Researcher: The surface this nanobody covers is a loop near the target's N-terminus, the helix that follows it and a small part of a later helix. The target is a reactive intermediate/imine deaminase from unclassified Betaproteobacteria.

Target sequence: MIPVDPHTGERLHGTLTSEAHVIFGNLKLLLEAAGSSLDRLVQVHALIYDSIEYDVLNRVYRQYVANGPPARTVWSAQIEAGFKVQLDVIAAA

Starting nanobody: QVKLQESGGGLVQPGGSLRLSCASSVPISSLYFMGWYRQAPGKQRELVAGIFKGGILDYADSVKGRFTISRDDAKNTVFLQMNSLTTEDTAVYYCNAFEFSRSYPEYYWGQGTQVTVSS

Folding the sequences together gives this model.
Amino acid sequence: MIPVDPHTGERLHGTLTSEAHVIFGNLKLLLEAAGSSLDRLVQVHALIYDSIEYDVLNRVYRQYVANGPPARTVWSAQIEAGFKVQLDVIAAA
Amino acid sequence: QVKLQESGGGLVQPGGSLRLSCASSVPISSLYFMGWYRQAPGKQRELVAGIFKGGILDYADSVKGRFTISRDDAKNTVFLQMNSLTTEDTAVYYCNAFEFSRSYPEYYWGQGTQVTVSS
């Protein structure tokens, strides 16, 4: 998942912080519509554009995933369209 | 619905300053985020600066030290002070807000205000 406005589809480039907040907000929306929640995450795959920003990712991540954290893997790679963060998740129903 | 009304754009010379304002139809304290994006011709929309709930400030690297975001809760208004402007800052600046107070995030956009930096 990349940071987009769910109403307009507008791609929202920013800092890793702002992109991560957009992605987590959209994940919350998607999971709740499917009868799940961020508390039901089982696995998180995170891509960040630069490993130096790992602590920035963790600061945002903790705001959304506080209790019973999922298995998480973080990679550093160039991301589609120059985004700074991408998340893919698996959640229990 | 949250309505956002922008003002303060215009034409300015390099090295000059502008102050953008964005008035919200709701208290800023009820919003999770309020801030500014910009879009130059042929480019994607990008964050400039924002204020998250709890007062956490976020600035794009390209504007750090030159731009300052602030809020006036009594006026439900967020300001962007833009100093030391360059031609690279020329864009339409959009006020943006989102909230989580209703089950899921809702995103709101202003109409955009043009900032042109030209000699």

Modeller: Every structure here, and every rise, fall or tie in binding, is a computational estimate rather than a measurement. Numbering runs sequentially along each chain, without an antibody scheme.

Researcher: Take R102Y+S103R in the binder's CDR3. Arg102 has no steady contact, and Ser103 makes a backbone hydrogen bond to target Lys28. Is the prediction a gain, a loss or neutral?

Modeller: Neutral, so the starting design remains the current lead. Tyr102 finds no partner either, and Arg103 only grazes target Leu29 and Glu32. The new side chains appear to add little.

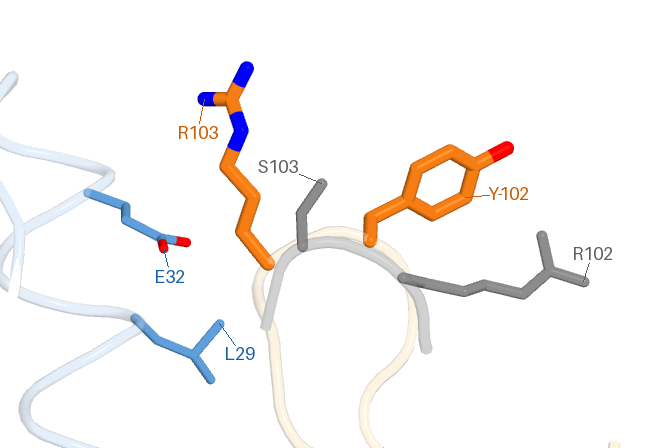
R102Y+S103R beside target Leu29 and Glu32, with old side chains gray, new ones orange and target residues blue. The close-ups each come from a single predicted structure, whose polar contacts are dashed; the description keeps to bonds found in a majority of the models.

Researcher: Ile56 in CDR2 has no stable hold on the target. Would you class I56T as enhancing, neutral or detrimental?

Modeller: Neutral for predicted affinity, and the swap is not kept. Thr56 is likewise unengaged, and the bond from binder Ser103 to target Lys28 disappears at no evident cost.

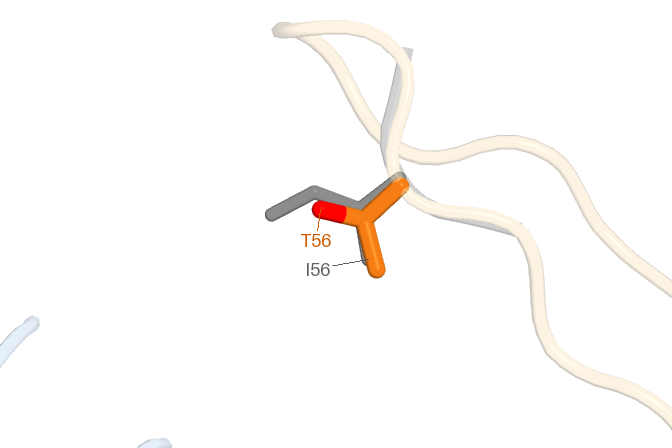
I56T, with no target residue near enough to draw.

Researcher: F33I+I56T+F100G touches each CDR. Phe33 and Ile56 lack steady contacts, while Phe100 rests on target Gly25. Is this mutant tighter or looser?

Modeller: Tighter, as modelled, and it becomes the current lead. Ile33 packs against target His21, Thr56 brushes Gln63, and Gly100 skims Lys28 and Leu29. Binder Tyr32 trades target His21 and Gln63 for Tyr64, binder Arg45 forms a salt bridge with target Glu10, and binder Lys53 reaches target Gln63. Shedding bulky rings may let the loops settle, but no single swap can take the credit.

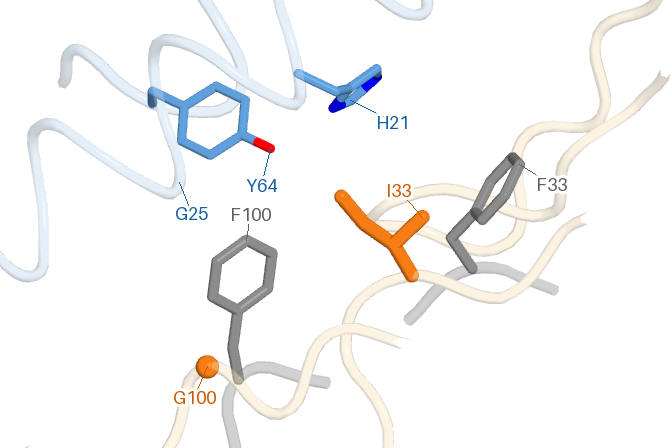
F100G and F33I with target His21, Gly25 and Tyr64.

Researcher: In which direction would K53R+F98L+G100F move binding? Lys53 in CDR2 lies against target Gln63 and Tyr64, Phe98 in CDR3 covers target Gly25 and Leu29, and Gly100 skims target Lys28 and Leu29.

Modeller: Downward, by prediction, so the lead stands. No reliable pose emerges, leaving no contacts to show which swap is responsible.

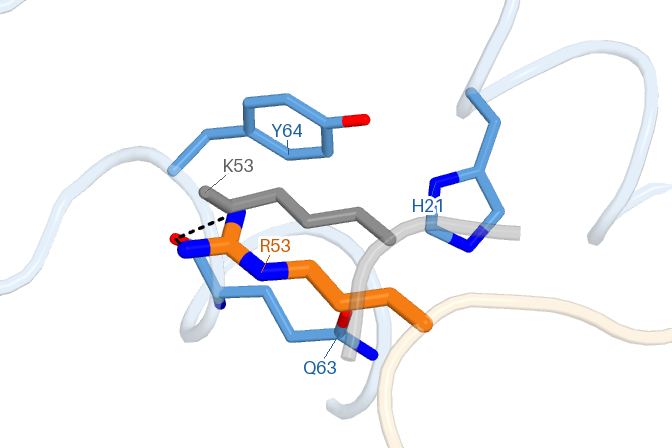
K53R with target His21, Gln63 and Tyr64.

Researcher: What does K53S do, shortening that same lysine beside target Gln63 and Tyr64?

Modeller: It leaves computed binding about the same and is not carried forward. Ser53 lightly touches target His21, Gln63 and Tyr64. Elsewhere, binder Pro105 gains packing with target Leu30, and binder Glu106 a hydrogen bond to target His7. The lysine's packing seems dispensable, or those gains offset it.

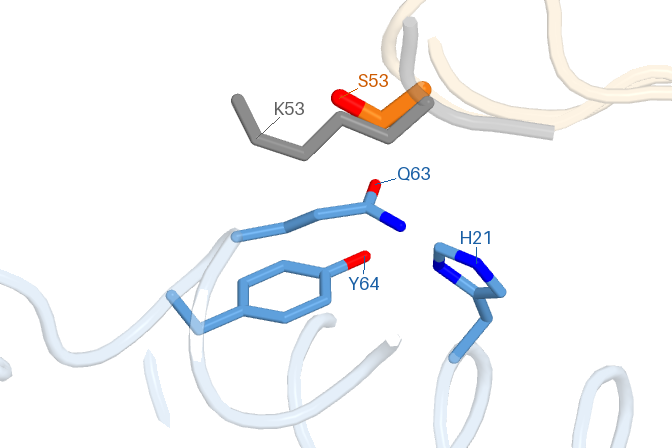
K53S with target His21, Gln63 and Tyr64.

Researcher: Tyr32 in CDR1 leans on target Tyr64. Is binding lower or higher after Y32R?

Modeller: It is predicted to be lower, and the mutant is dropped. Its placement is uncertain, so repulsion between the arginine and nearby target Lys28 is only a possibility.

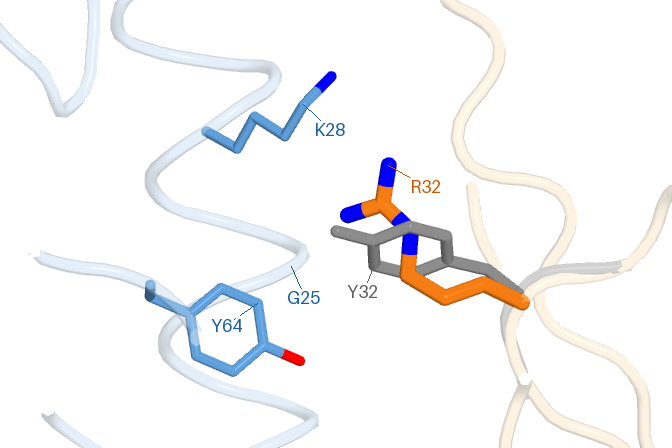
Y32R laid onto the earlier design's pose, with target Gly25, Lys28 and Tyr64.

Researcher: Thr56 just reaches target Gln63, and Gly100 just reaches target Lys28 and Leu29. Gain, loss or neutral for T56S+G100Q?

Modeller: A predicted loss, so the lead holds. There is no dependable pose. Both mutants that restore a side chain at binder position 100 fare worse, suggesting limited room, though neither changes that position alone.

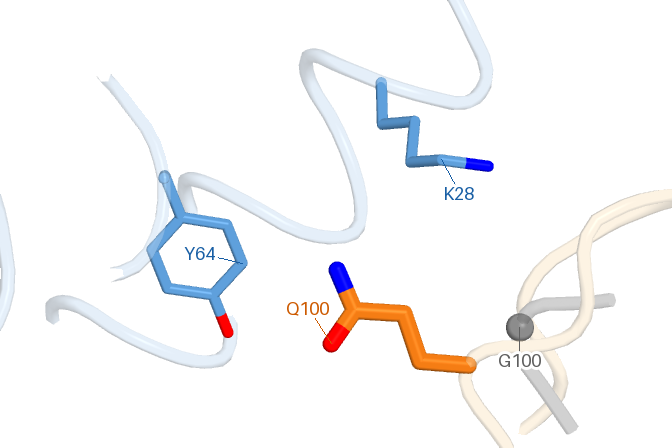
G100Q with target Lys28 and Tyr64.

Researcher: How would you classify I33A+D58E? Ile33 contacts target His21, while Asp58 in CDR2 hydrogen-bonds to target Thr15 and packs against it and Thr17.

Modeller: Detrimental to expected affinity, and not kept. The binder cannot be placed with confidence. Alanine may give up useful packing, or glutamate may be too long for the threonine's hydroxyl; the effects cannot be separated.

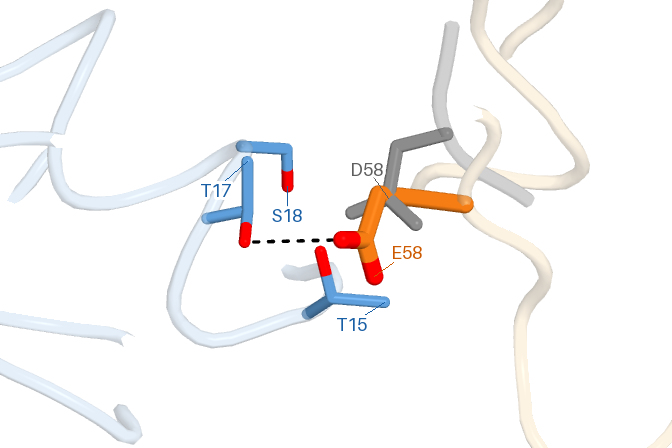
D58E with target Thr15, Thr17 and Ser18.

Researcher: F52Q+D58P replaces that aspartate along with Phe52, also in CDR2, which sits on target Ser18 and His21. Tighter or looser?

Modeller: Far looser in the prediction, leaving the lead unchanged. No convincing pose forms. Proline cannot reproduce aspartate's hydrogen bond and may distort the backbone, while glutamine lacks a ring to lay against the histidine. Either could contribute.

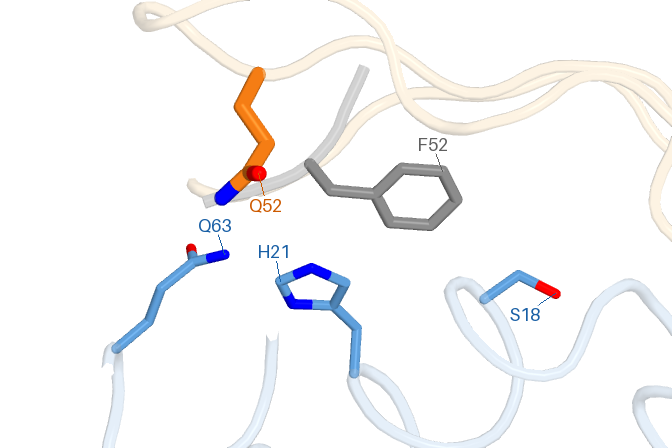
F52Q laid onto the earlier design's pose, with target Ser18, His21 and Gln63.

Researcher: Which way does F98L alone move binding? Phe98 covers target Gly25 and Leu29.

Modeller: Sharply upward, as computed, making this the current lead. Leu98 covers the same residues. Binder Tyr32 leaves target Tyr64 to pack against Lys28 and Leu29 and hydrogen-bond to Lys28. Binder Ile33 and Arg45 lose their packing with target His21 and Glu10, respectively. Leucine probably fits the shallow patch over the helix's glycine better than a rigid ring does. The earlier setback that included F98L therefore seems tied to K53R, G100F or both.

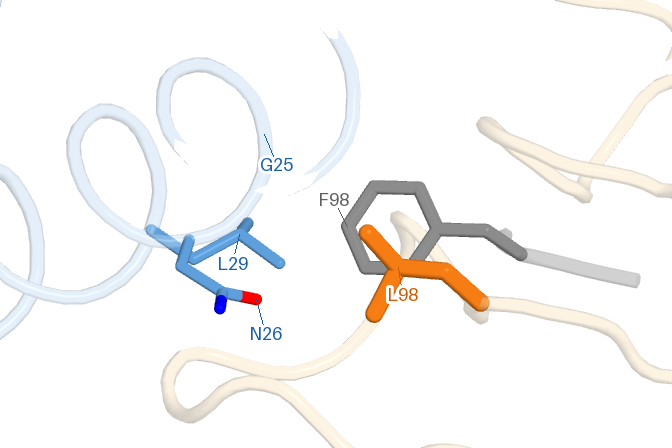
F98L with target Gly25, Asn26 and Leu29.

Researcher: Tyr107 in CDR3 nestles among target Asp5, Pro6, Leu12 and Asn26, hydrogen-bonding to the last. What does Y107Q do?

Modeller: It severely impairs predicted binding and is discarded. No trustworthy pose remains. Glutamine can hydrogen-bond, but presumably cannot replace a broad ring bridging the target's loop and helix.

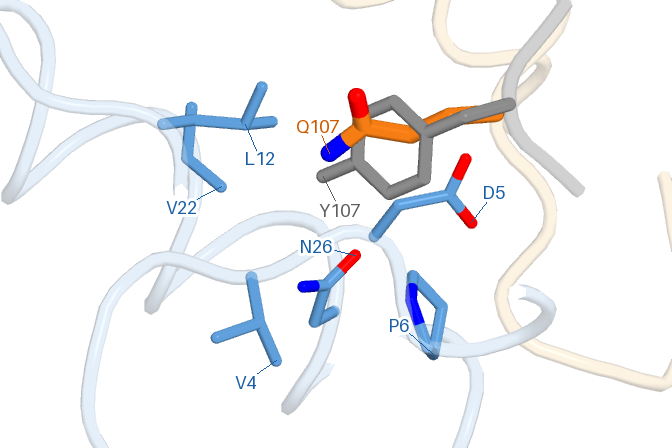
Y107Q with target Val4, Asp5, Pro6, Leu12, Val22 and Asn26.

Researcher: Lower or higher after L98Q, replacing the leucine over target Gly25 and Leu29?

Modeller: Modelled binding is much lower, so leucine stays. Gln98 has no lasting contact, and the pose shifts. Binder Tyr32 loses target Lys28 and Leu29, while binder Ile33, Arg45 and Phe52 pick up target His21, Glu10 and Thr17, respectively. A polar amide seems poorly suited to this nonpolar patch.

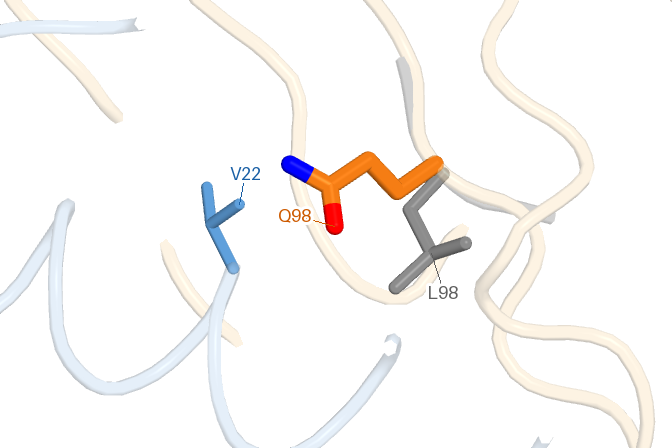
L98Q with target Val22, the old binder laid onto the new pose.

Researcher: D58A+Y107W alters the aspartate on target Thr15 and Thr17 and the tyrosine between the target's loop and Asn26. Gain, loss or neutral?

Modeller: A large predicted loss, and the lead is retained. The pose is unresolved. Alanine cannot make the side-chain hydrogen bond, and tryptophan is bulkier than tyrosine and lacks its hydroxyl, but the blame cannot be apportioned.

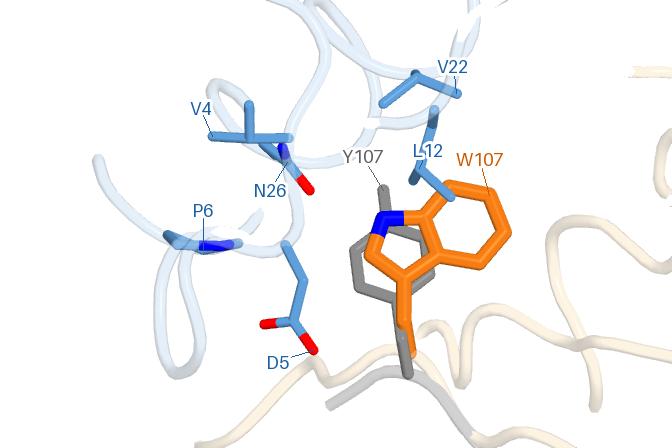
Y107W laid onto the earlier design's pose, with target Val4, Asp5, Pro6, Leu12, Val22 and Asn26.

Researcher: How do you class T56D+S103T+Y104F? Thr56 brushes target Gln63; in CDR3, Ser103 meets target Ala33, and Tyr104 lies on target Pro6 and Leu30.

Modeller: Detrimental, by prediction, so none is kept. Yet Asp56 hydrogen-bonds to target His21 and Gln63, packs against His21 and forms a salt bridge with Arg59. Thr103 only grazes target Leu29 and Ala33, while Phe104 keeps the ring's contacts and adds target His7. Binder Arg45 and Glu106 gain contacts too. The contacts do not readily explain the decline, though stripping water from a charged group can cost more than its new bonds repay.

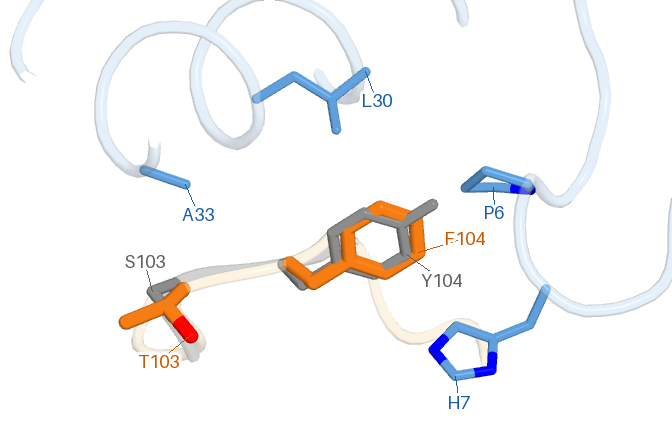
Y104F and S103T with target Pro6, His7, Leu30 and Ala33.

Researcher: Is Y32L+E99Y tighter or looser? Tyr32 hydrogen-bonds to target Lys28 and packs against it and Leu29, while Glu99 in CDR3 hardly reaches target Leu29.

Modeller: It is expected to be tighter and becomes the current lead. Leu32 packs against target Leu29 without the hydrogen bond, and Tyr99 remains at that residue's fringe. Leucine against leucine may fit well, or removing a charge near this nonpolar patch may help. Neither swap is isolated.

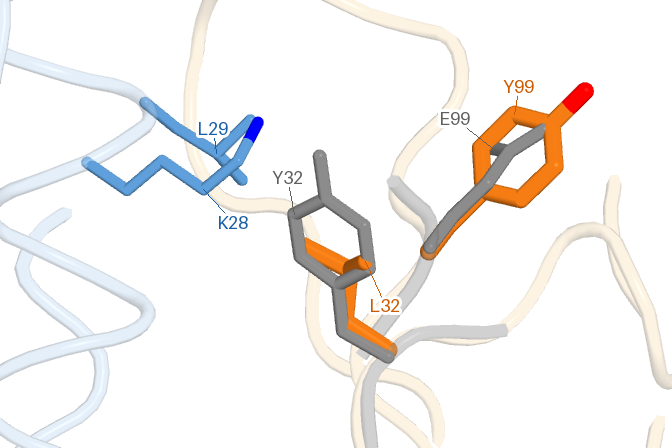
Y32L+E99Y with target Lys28 and Leu29.

Researcher: Where does L98Y+Y99E send binding? Leu98 covers target Gly25 and Leu29, and Tyr99 skims the latter.

Modeller: Steeply downward in the prediction, so the lead stays. Tyr98 packs against target Gly25 and hydrogen-bonds to its backbone but misses Leu29, and Glu99 has no steady partner. Binder Leu32, Ile33 and Ser103 lose target Leu29, Val22 and Ala33, respectively, although Ile33 regains target His21 and binder Trp109 bonds to target Asp5. A ring at 98 may prop the binder off the helix, consistent with leucine outdoing phenylalanine, but Glu99 may contribute.

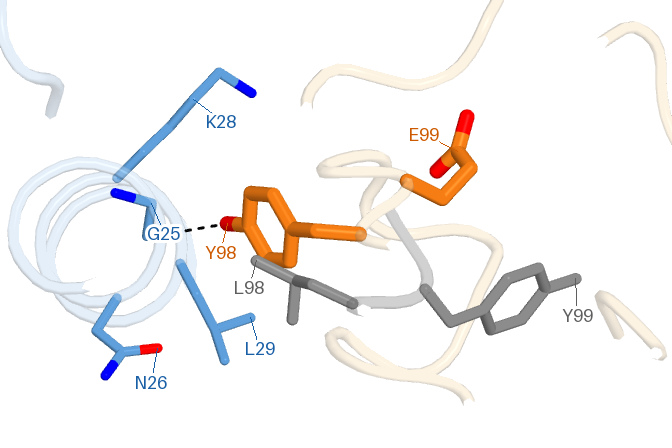
L98Y+Y99E with target Gly25, Asn26, Lys28 and Leu29.

Researcher: What does L32N+Y104F do? Leu32 rests on target Leu29, and Tyr104 on target Pro6, His7 and Leu30.

Modeller: It weakens computed binding and is set aside. Asn32 scarcely meets target Leu29, while Phe104 keeps the same partners. Binder Gln44, Ser103 and Trp109 lose packing with target His13, Ala33 and Glu10, respectively. Lost nonpolar contact at 32 is a plausible cause, but Y104F also appears in an earlier losing mutant and cannot be cleared.

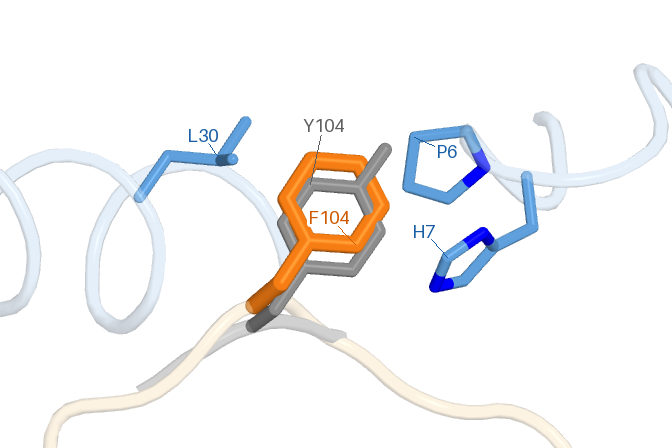
Y104F with target Pro6, His7 and Leu30.

Researcher: Which design comes out best overall?

Modeller: The one carrying Y32L+F33I+I56T+F98L+E99Y+F100G. It is predicted to bind far better than the start, with a confidently modelled interface.

Final sequence: QVKLQESGGGLVQPGGSLRLSCASSVPISSLLIMGWYRQAPGKQRELVAGIFKGGTLDYADSVKGRFTISRDDAKNTVFLQMNSLTTEDTAVYYCNALYGSRSYPEYYWGQGTQVTVSS

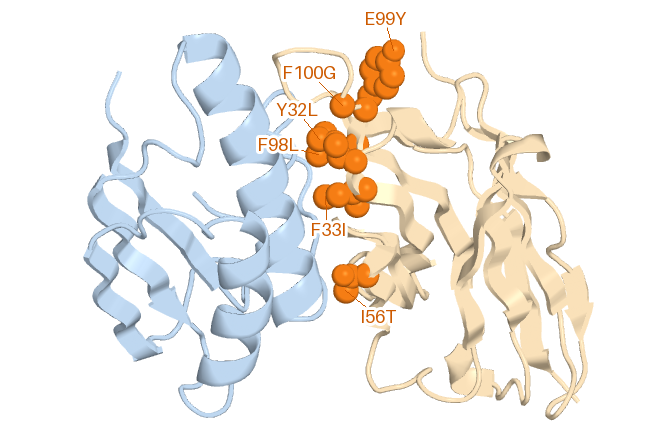
The whole final complex, with the target pale blue, the binder pale orange and side chains that differ from the start as orange spheres.

Researcher: So what does this target want from a binder?

Modeller: The predictions favor medium-sized nonpolar side chains along its helix. The clearest case is binder Leu98 over target Gly25 and Leu29. Binder Leu32 on target Leu29, Ile33 on target Val22 and a small Gly100 are supported only in combinations.

They also favor keeping binder Tyr107, whose ring spans the target's loop and helix and which hydrogen-bonds to target Asn26. Less directly, they support an aromatic Phe52 against target Ser18 and His21, and a short hydrogen-bonding Asp58 at target Thr15. Binder Tyr104 and Pro105 cover target Pro6 and Leu30, while framework Tyr37, Gln44, Arg45, Leu47 and Trp109 line the target's loop from Glu10 to Gly14, though the proline and framework are never varied.

The predictions argue against glutamine or an aromatic ring at binder position 98, glutamine at 107, arginine at 32 and, more tentatively, bulk at 100. Extra hydrogen bonds and salt bridges do not by themselves mean better predicted binding here; a close nonpolar fit appears to matter more.